# Minibinder variants against a Nitrospirales SprT-like protein

The target is an SprT-like domain-containing protein from Nitrospirales.

Target sequence: MRGTISQMKYDDFVYTRMMQAKKTKRLETMLRDAIRHFPELHGESISVGYTKRLGEAEIRRLLIRLNPRKLSYYVIGHELTHLVQGLKDRLGDHAIPKGEIACDIWTIARSDLFLDEPPGYLDVGRRVLLNWTSHRNRVRSLCIEAIEKRKIRRTYIQWLTAEIRSSSQ

Starting binder: NERVRQAFLEAKFYFGRALLALFALYARDPDSPEGRRRKAAIKAVQERFDAVVNGPEGRSPAEQERLYARSAREFRRKSAELRALLR

Computed backbone of the complex, before any changes:
């Protein structure tokens, strides 16, 4: 399993005209770091566009849009995870469920690289949100566990949010 | 500035909760007059948050904090109203 994460290069990204003008070395470095954690996307032609919002994905076009002035690994990971959600026919049992909450759970579980901001859709509660650095590693462990529990129970999100709350005391 | 960062995180969090509630309401009946209203509301909430993200630039940290805090309260209230409709 080693080696597959590090094969993607920055030349595999196609920047829109607007993003060509706005991209920075930092953005390119962060994208290169992030994509190494997405073996599902290696070999795909991923487009990167611009937005003033925090981040967007157009799944059918394999396109993400980023704001270079509001950039984080979490946002990049979240949008790349949306692209993986669109690959469900190829991934079979390894498909990521649709929706924003599942996108957060799988982004957080994927790598500690994506923990630089708290999630926007997964309800971690206000205390965990405002003290994210102190809680993020445990939240990631619970997300990993929730993915496994989904294989045997349909209420994995409800279980996950209950566990986050019970342990944040 | 830590206060500004925390105020922004709260605004972003409650924006996300409001948006999720709207997606859920929309999904109940997407092809009806109610569904069209929910789709329009989704766009309006997104536009409101875009103004929050872009509006405080060039302002003092205290002004930024106040704007983010006001927006967080608005989205929290909106989220609570929408979630009541989901019950």

All structures and binding effects described here were computed, not measured in a laboratory.

## 1. L20I/E57K

L20I/E57K gave a large predicted loss. Binder Leu20, in helix 1, had rested against target Ile101 and Tyr121, and the binder's loop residue Glu57 had formed a salt bridge with target Arg69. The variant could not be placed reliably. Lysine might repel Arg69, but the two changes were not separated.

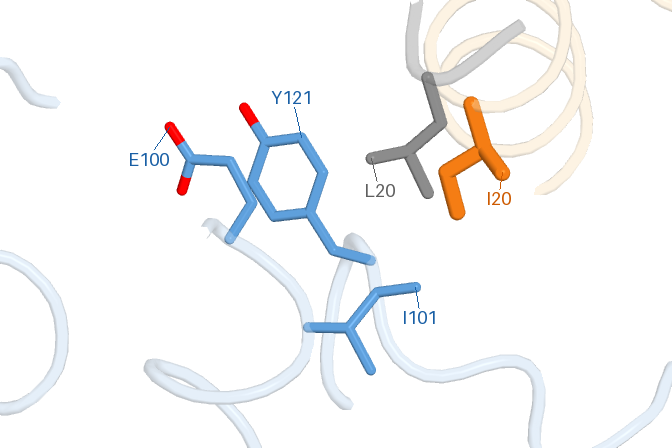
L20I near target Glu100, Ile101 and Tyr121, with the old side chain gray, the new one orange and target residues blue. Each close-up shows one of several predicted models, with close polar atoms joined by dashes; some don't hold up in repeat predictions, and the text doesn't count them.

## 2. D50S

Predicted affinity was far lower with D50S. Asp50, in binder helix 2, had lain against target Arg53 and paired with its charge. Neutral serine cannot form that salt bridge, a likely cause, although the variant's binding geometry was uncertain.

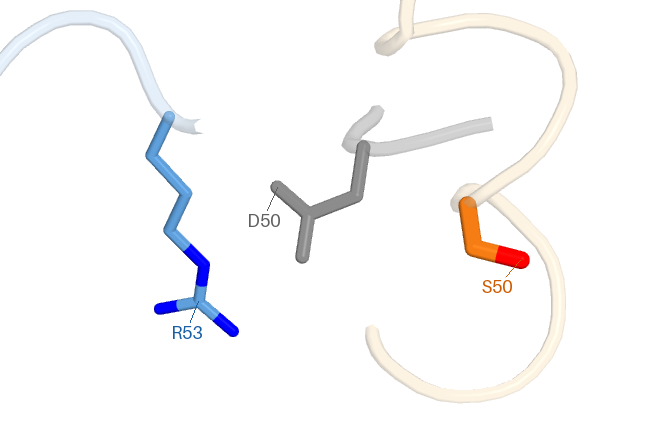
D50S overlaid on the earlier pose, beside target Arg53.

## 3. L20F

L20F was expected to hurt badly. No dependable model of the complex emerged. The rigid phenyl ring may have fitted poorly where leucine had met target Ile101 and Tyr121.

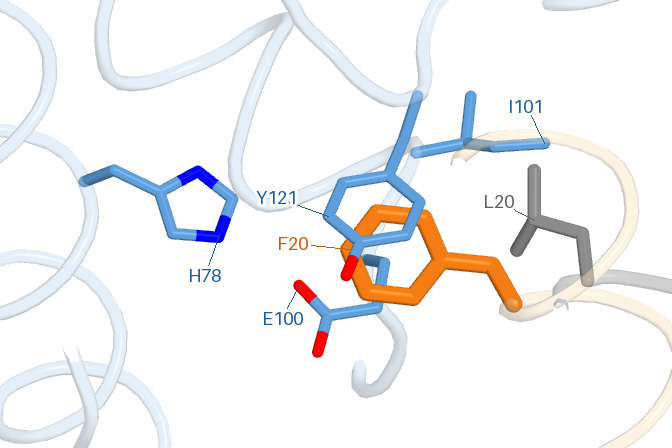
L20F overlaid on the earlier pose, near target His78, Glu100, Ile101 and Tyr121.

## 4. L9W

L9W produced a large predicted gain and became the current lead. In binder helix 1, leucine had touched target Pro118, whereas tryptophan covered Glu117 as well. Its broad ring probably suited this loop, since aromatic faces sit well against proline. Elsewhere, binder Lys12 gained a hydrogen bond to the Pro118 backbone, while binder Glu10 and Leu19 reached target Leu129 and Tyr121, respectively.

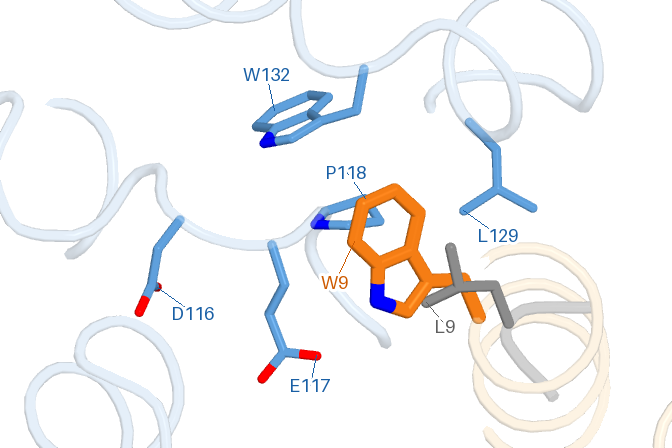
L9W with target Asp116, Glu117, Pro118, Leu129 and Trp132.

## 5. E10M/E57D

E10M/E57D left predicted affinity about the same and was not kept. In binder helix 1, Met10 gave up glutamate's salt bridge to target Arg126 but still touched Arg126 and Leu129, and added Leu130. Hydrophobic contact may have offset the lost charge pair. Binder Asp57 preserved the bridge to target Arg69, and binder Asn54 picked up target Lys52.

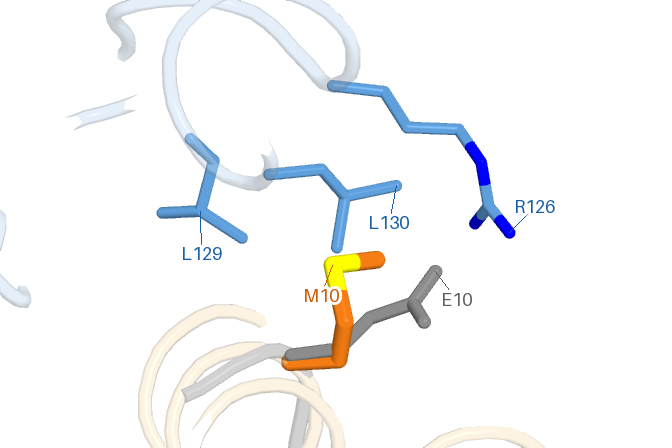
E10M beside target Arg126, Leu129 and Leu130.

## 6. Q46E

Q46E brought a large predicted loss. Like glutamine, Glu46 in binder helix 2 leaned on target Arg53, and it even added a salt bridge. Binder Glu10 lost its close packing against target Arg126, but the contacts did not clearly explain so large a drop.

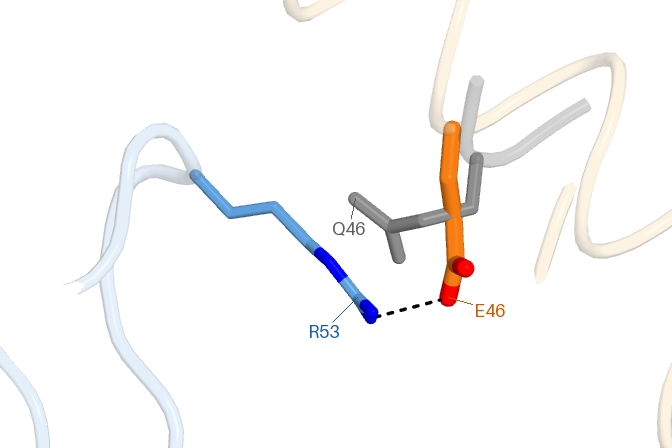
Q46E next to target Arg53.

## 7. F13M/L20F

With F13M/L20F, predicted affinity fell sharply. In binder helix 1, Met13 retained target Leu129 but lost Asp123, while Phe20 retained Tyr121 but lost Ile101. Binder Leu19 also left Tyr121, and Lys12 lost its hydrogen bond to target Pro118. L20F had already been costly alone, so methionine's share was unclear.

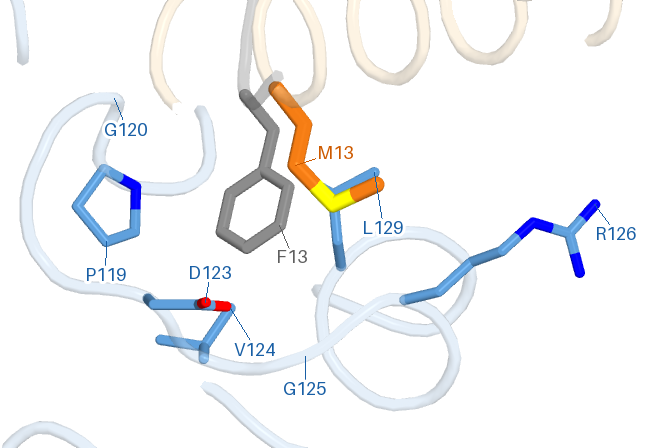
F13M among target residues including Asp123, Arg126 and Leu129.

## 8. L19M

L19M was expected to hurt considerably. Leu19, in binder helix 1, had sat against target Tyr121, but methionine made no consistent target contact. The hydrogen bond from binder Lys12 to target Pro118 also disappeared. A more flexible side chain may have supported this target loop less well.

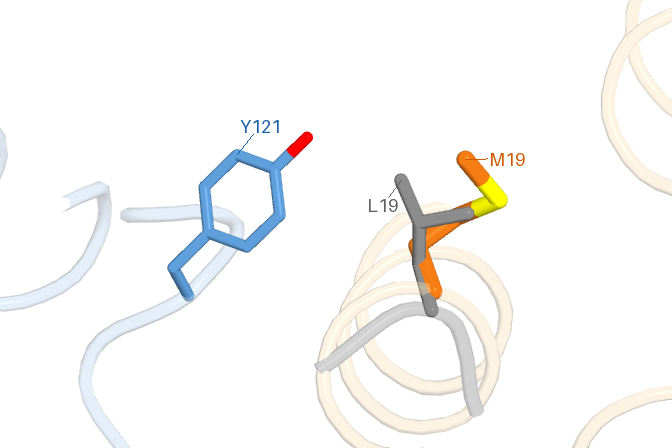
L19M near target Tyr121.

## 9. R17Q/D50Q

Predicted affinity was much lower for R17Q/D50Q. Gln17, in binder helix 1, replaced arginine's salt bridge to target Asp123 with a hydrogen bond to the Tyr121 backbone. Binder Gln50 touched target Lys52 instead of bridging to Arg53, and binder Gln46 lost Arg53 too. Releasing that arginine plausibly contributed, as with D50S.

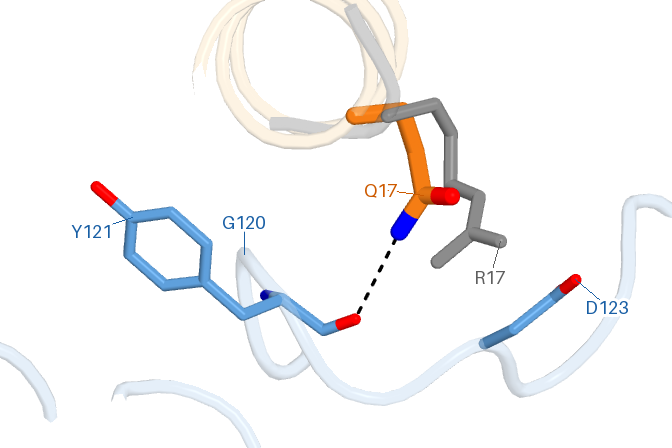
R17Q with target Gly120, Tyr121 and Asp123.

## 10. E57Q

E57Q led to a large predicted loss, with no trustworthy placement of the binder. Glutamine matches glutamate in size but lacks the charge that had paired with target Arg69. Given that aspartate was tolerated in variant 5, negative charge appeared to matter more than length here.

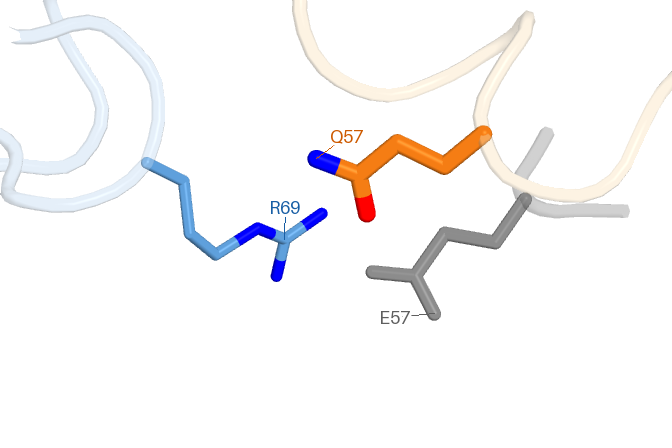
E57Q overlaid on the earlier pose, beside target Arg69.

## 11. E10R/Y14R

For E10R/Y14R, the predicted loss was large. Binder Glu10 had bridged to target Arg126, which Tyr14, a turn further along helix 1, had only grazed. The new arrangement was unresolved. Since uncharged Met10 had been tolerated, repulsion between the added arginines and Arg126 seemed likelier than bridge loss alone.

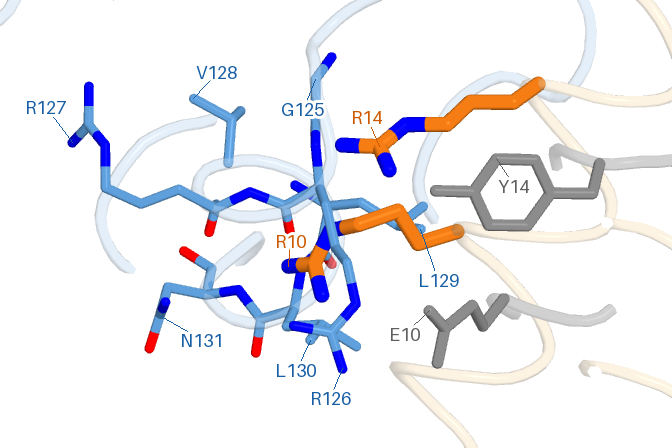
E10R/Y14R overlaid on the earlier pose, near target residues including Arg126, Leu129 and Leu130.

## 12. R17Y/E57W

R17Y/E57W was expected to hurt severely. Aromatic rings replaced the binder's charged partners for target Asp123 and Arg69, and the modelled complex was unreliable. Losing the acid at position 57 might have sufficed, leaving the effect of Tyr17 unknown.

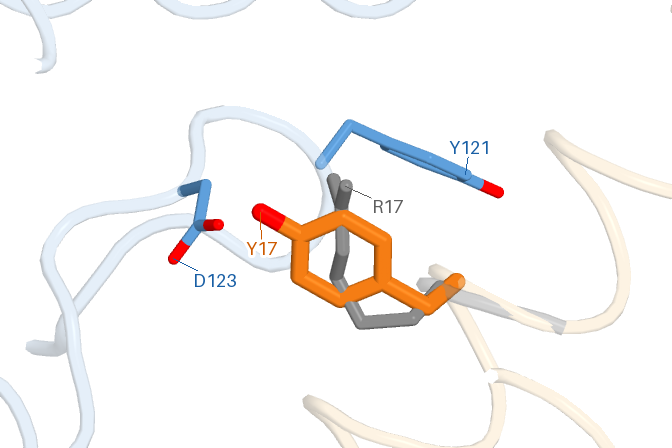
R17Y overlaid on the earlier pose, near target Tyr121 and Asp123.

## 13. F8D

F8D lowered predicted affinity greatly. In the current lead, Phe8 of binder helix 1 nestled against target Leu54 and Lys70. The variant had no well-defined binding mode, but a small, charged aspartate would probably cover leucine poorly, even with a lysine nearby.

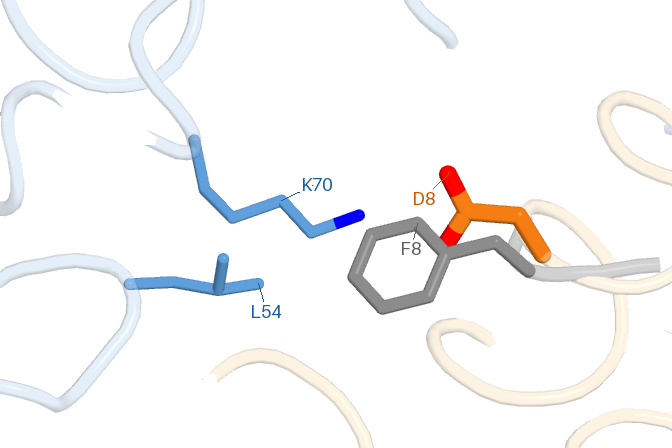
F8D overlaid on the earlier pose, beside target Leu54 and Lys70.

## 14. K12L/V53D

A large predicted loss followed K12L/V53D, and the binder's position became uncertain. Leu12, in binder helix 1, could reproduce neither lysine's salt bridge to target Glu117 nor its hydrogen bond to Pro118. Asp53, in helix 2, put a charge where valine had touched target Leu54 and Lys70. Either change could have been responsible.

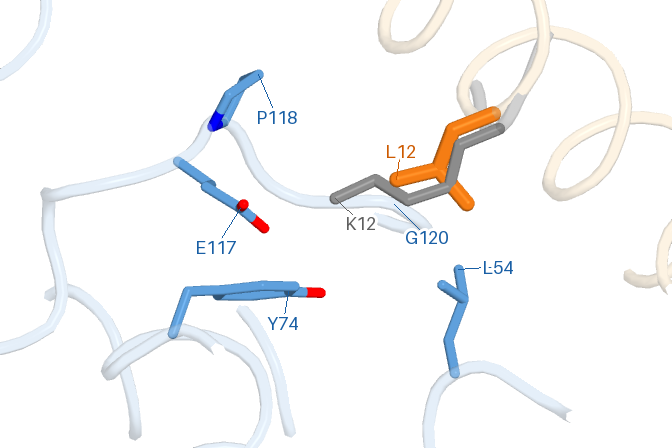
K12L with target Leu54, Tyr74, Glu117, Pro118 and Gly120.

## 15. K12R/L19H

K12R/L19H gave a clear predicted gain and became the current lead, retaining Trp9. Binder Arg12 kept lysine's interactions with target Leu54, Glu117 and Pro118, and its broader charged tip also reached Tyr74 and Gly120. Binder His19 stayed against target Tyr121 and added a hydrogen bond to it, though binder Val53 lost target Leu54. Both changes plausibly helped, but neither was tested alone.

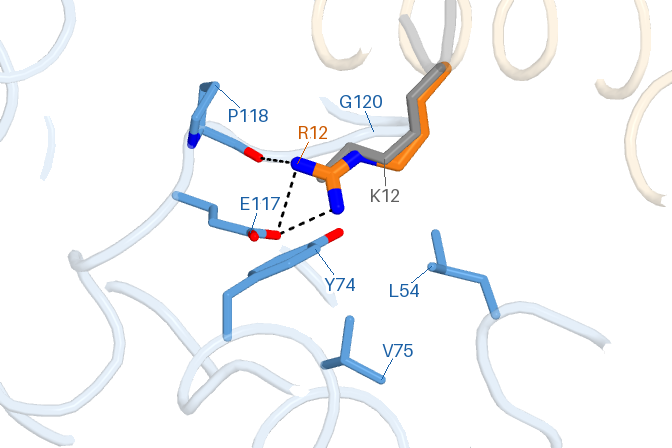
K12R among target Leu54, Tyr74, Val75, Glu117, Pro118 and Gly120.

## 16. L67E

L67E made no appreciable difference to predicted affinity and was not adopted. Neither leucine nor glutamate at this site in binder helix 3 contacted the target consistently, which probably explained the tolerance.

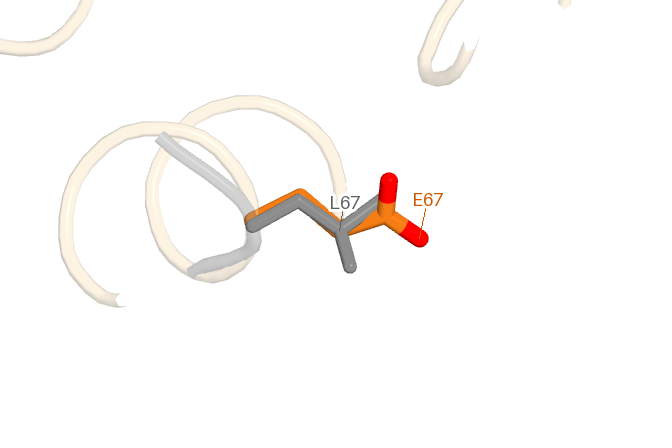
L67E, with no target residue close enough to be drawn.

## 17. R17Q

Predicted affinity was essentially unchanged by R17Q, which was not carried forward. Binder Gln17 again traded the salt bridge with target Asp123 for a hydrogen bond to the Tyr121 backbone, and binder Gln6 gained contact with target Leu130. This pointed to D50Q as the costly change in variant 9, although the lead had since changed.

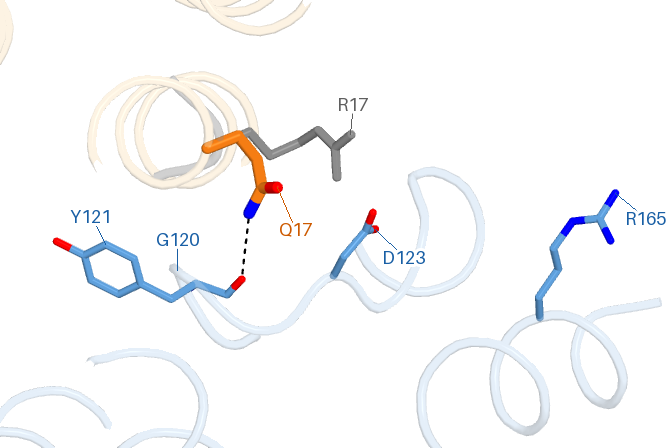
R17Q with target Gly120, Tyr121, Asp123 and Arg165.

## The final design

Variant 15 was the best overall, carrying L9W/K12R/L19H. Its predicted affinity was far higher than the starting binder's, and its interface was modelled with confidence.

Final binder: NERVRQAFWEARFYFGRAHLALFALYARDPDSPEGRRRKAAIKAVQERFDAVVNGPEGRSPAEQERLYARSAREFRRKSAELRALLR

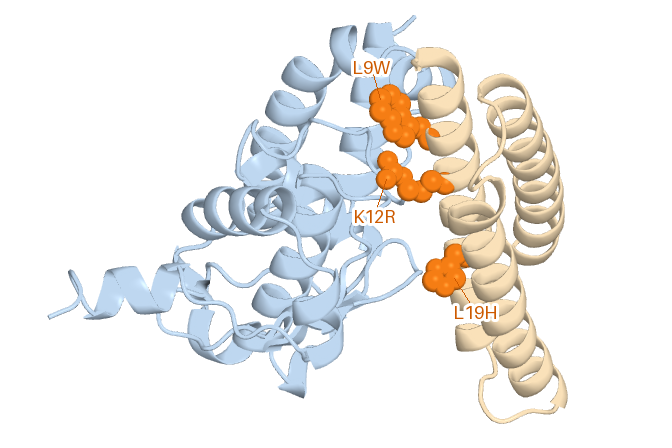
The final complex, with the target pale blue, the binder pale orange and side chains that differ from the start as orange spheres.

## What the predictions favored

Binder helix 1 carried much of the interface, along the target loop from Glu117 to Asp123. The predictions favored a broad aromatic at binder position 9 over target Pro118, and, as a pair, arginine at 12 reaching Glu117 and histidine at 19 hydrogen bonding to Tyr121. They supported keeping binder Phe8 against target Leu54 and binder Leu20 against Ile101 and Tyr121. Binder Phe13 and Val53 also made nonpolar contacts, but were never changed alone.

On the target's basic side, the predictions favored acids at binder positions 50 and 57, facing Arg53 and Arg69. Other salt bridges seemed replaceable when new contacts formed, as with Met10 or Gln17.

Changes to avoid, by these predictions, included removing either acid, placing arginines near target Arg126, and F8D, L19M or L20F. Q46E belonged with them, showing that an extra salt bridge did not guarantee a predicted gain.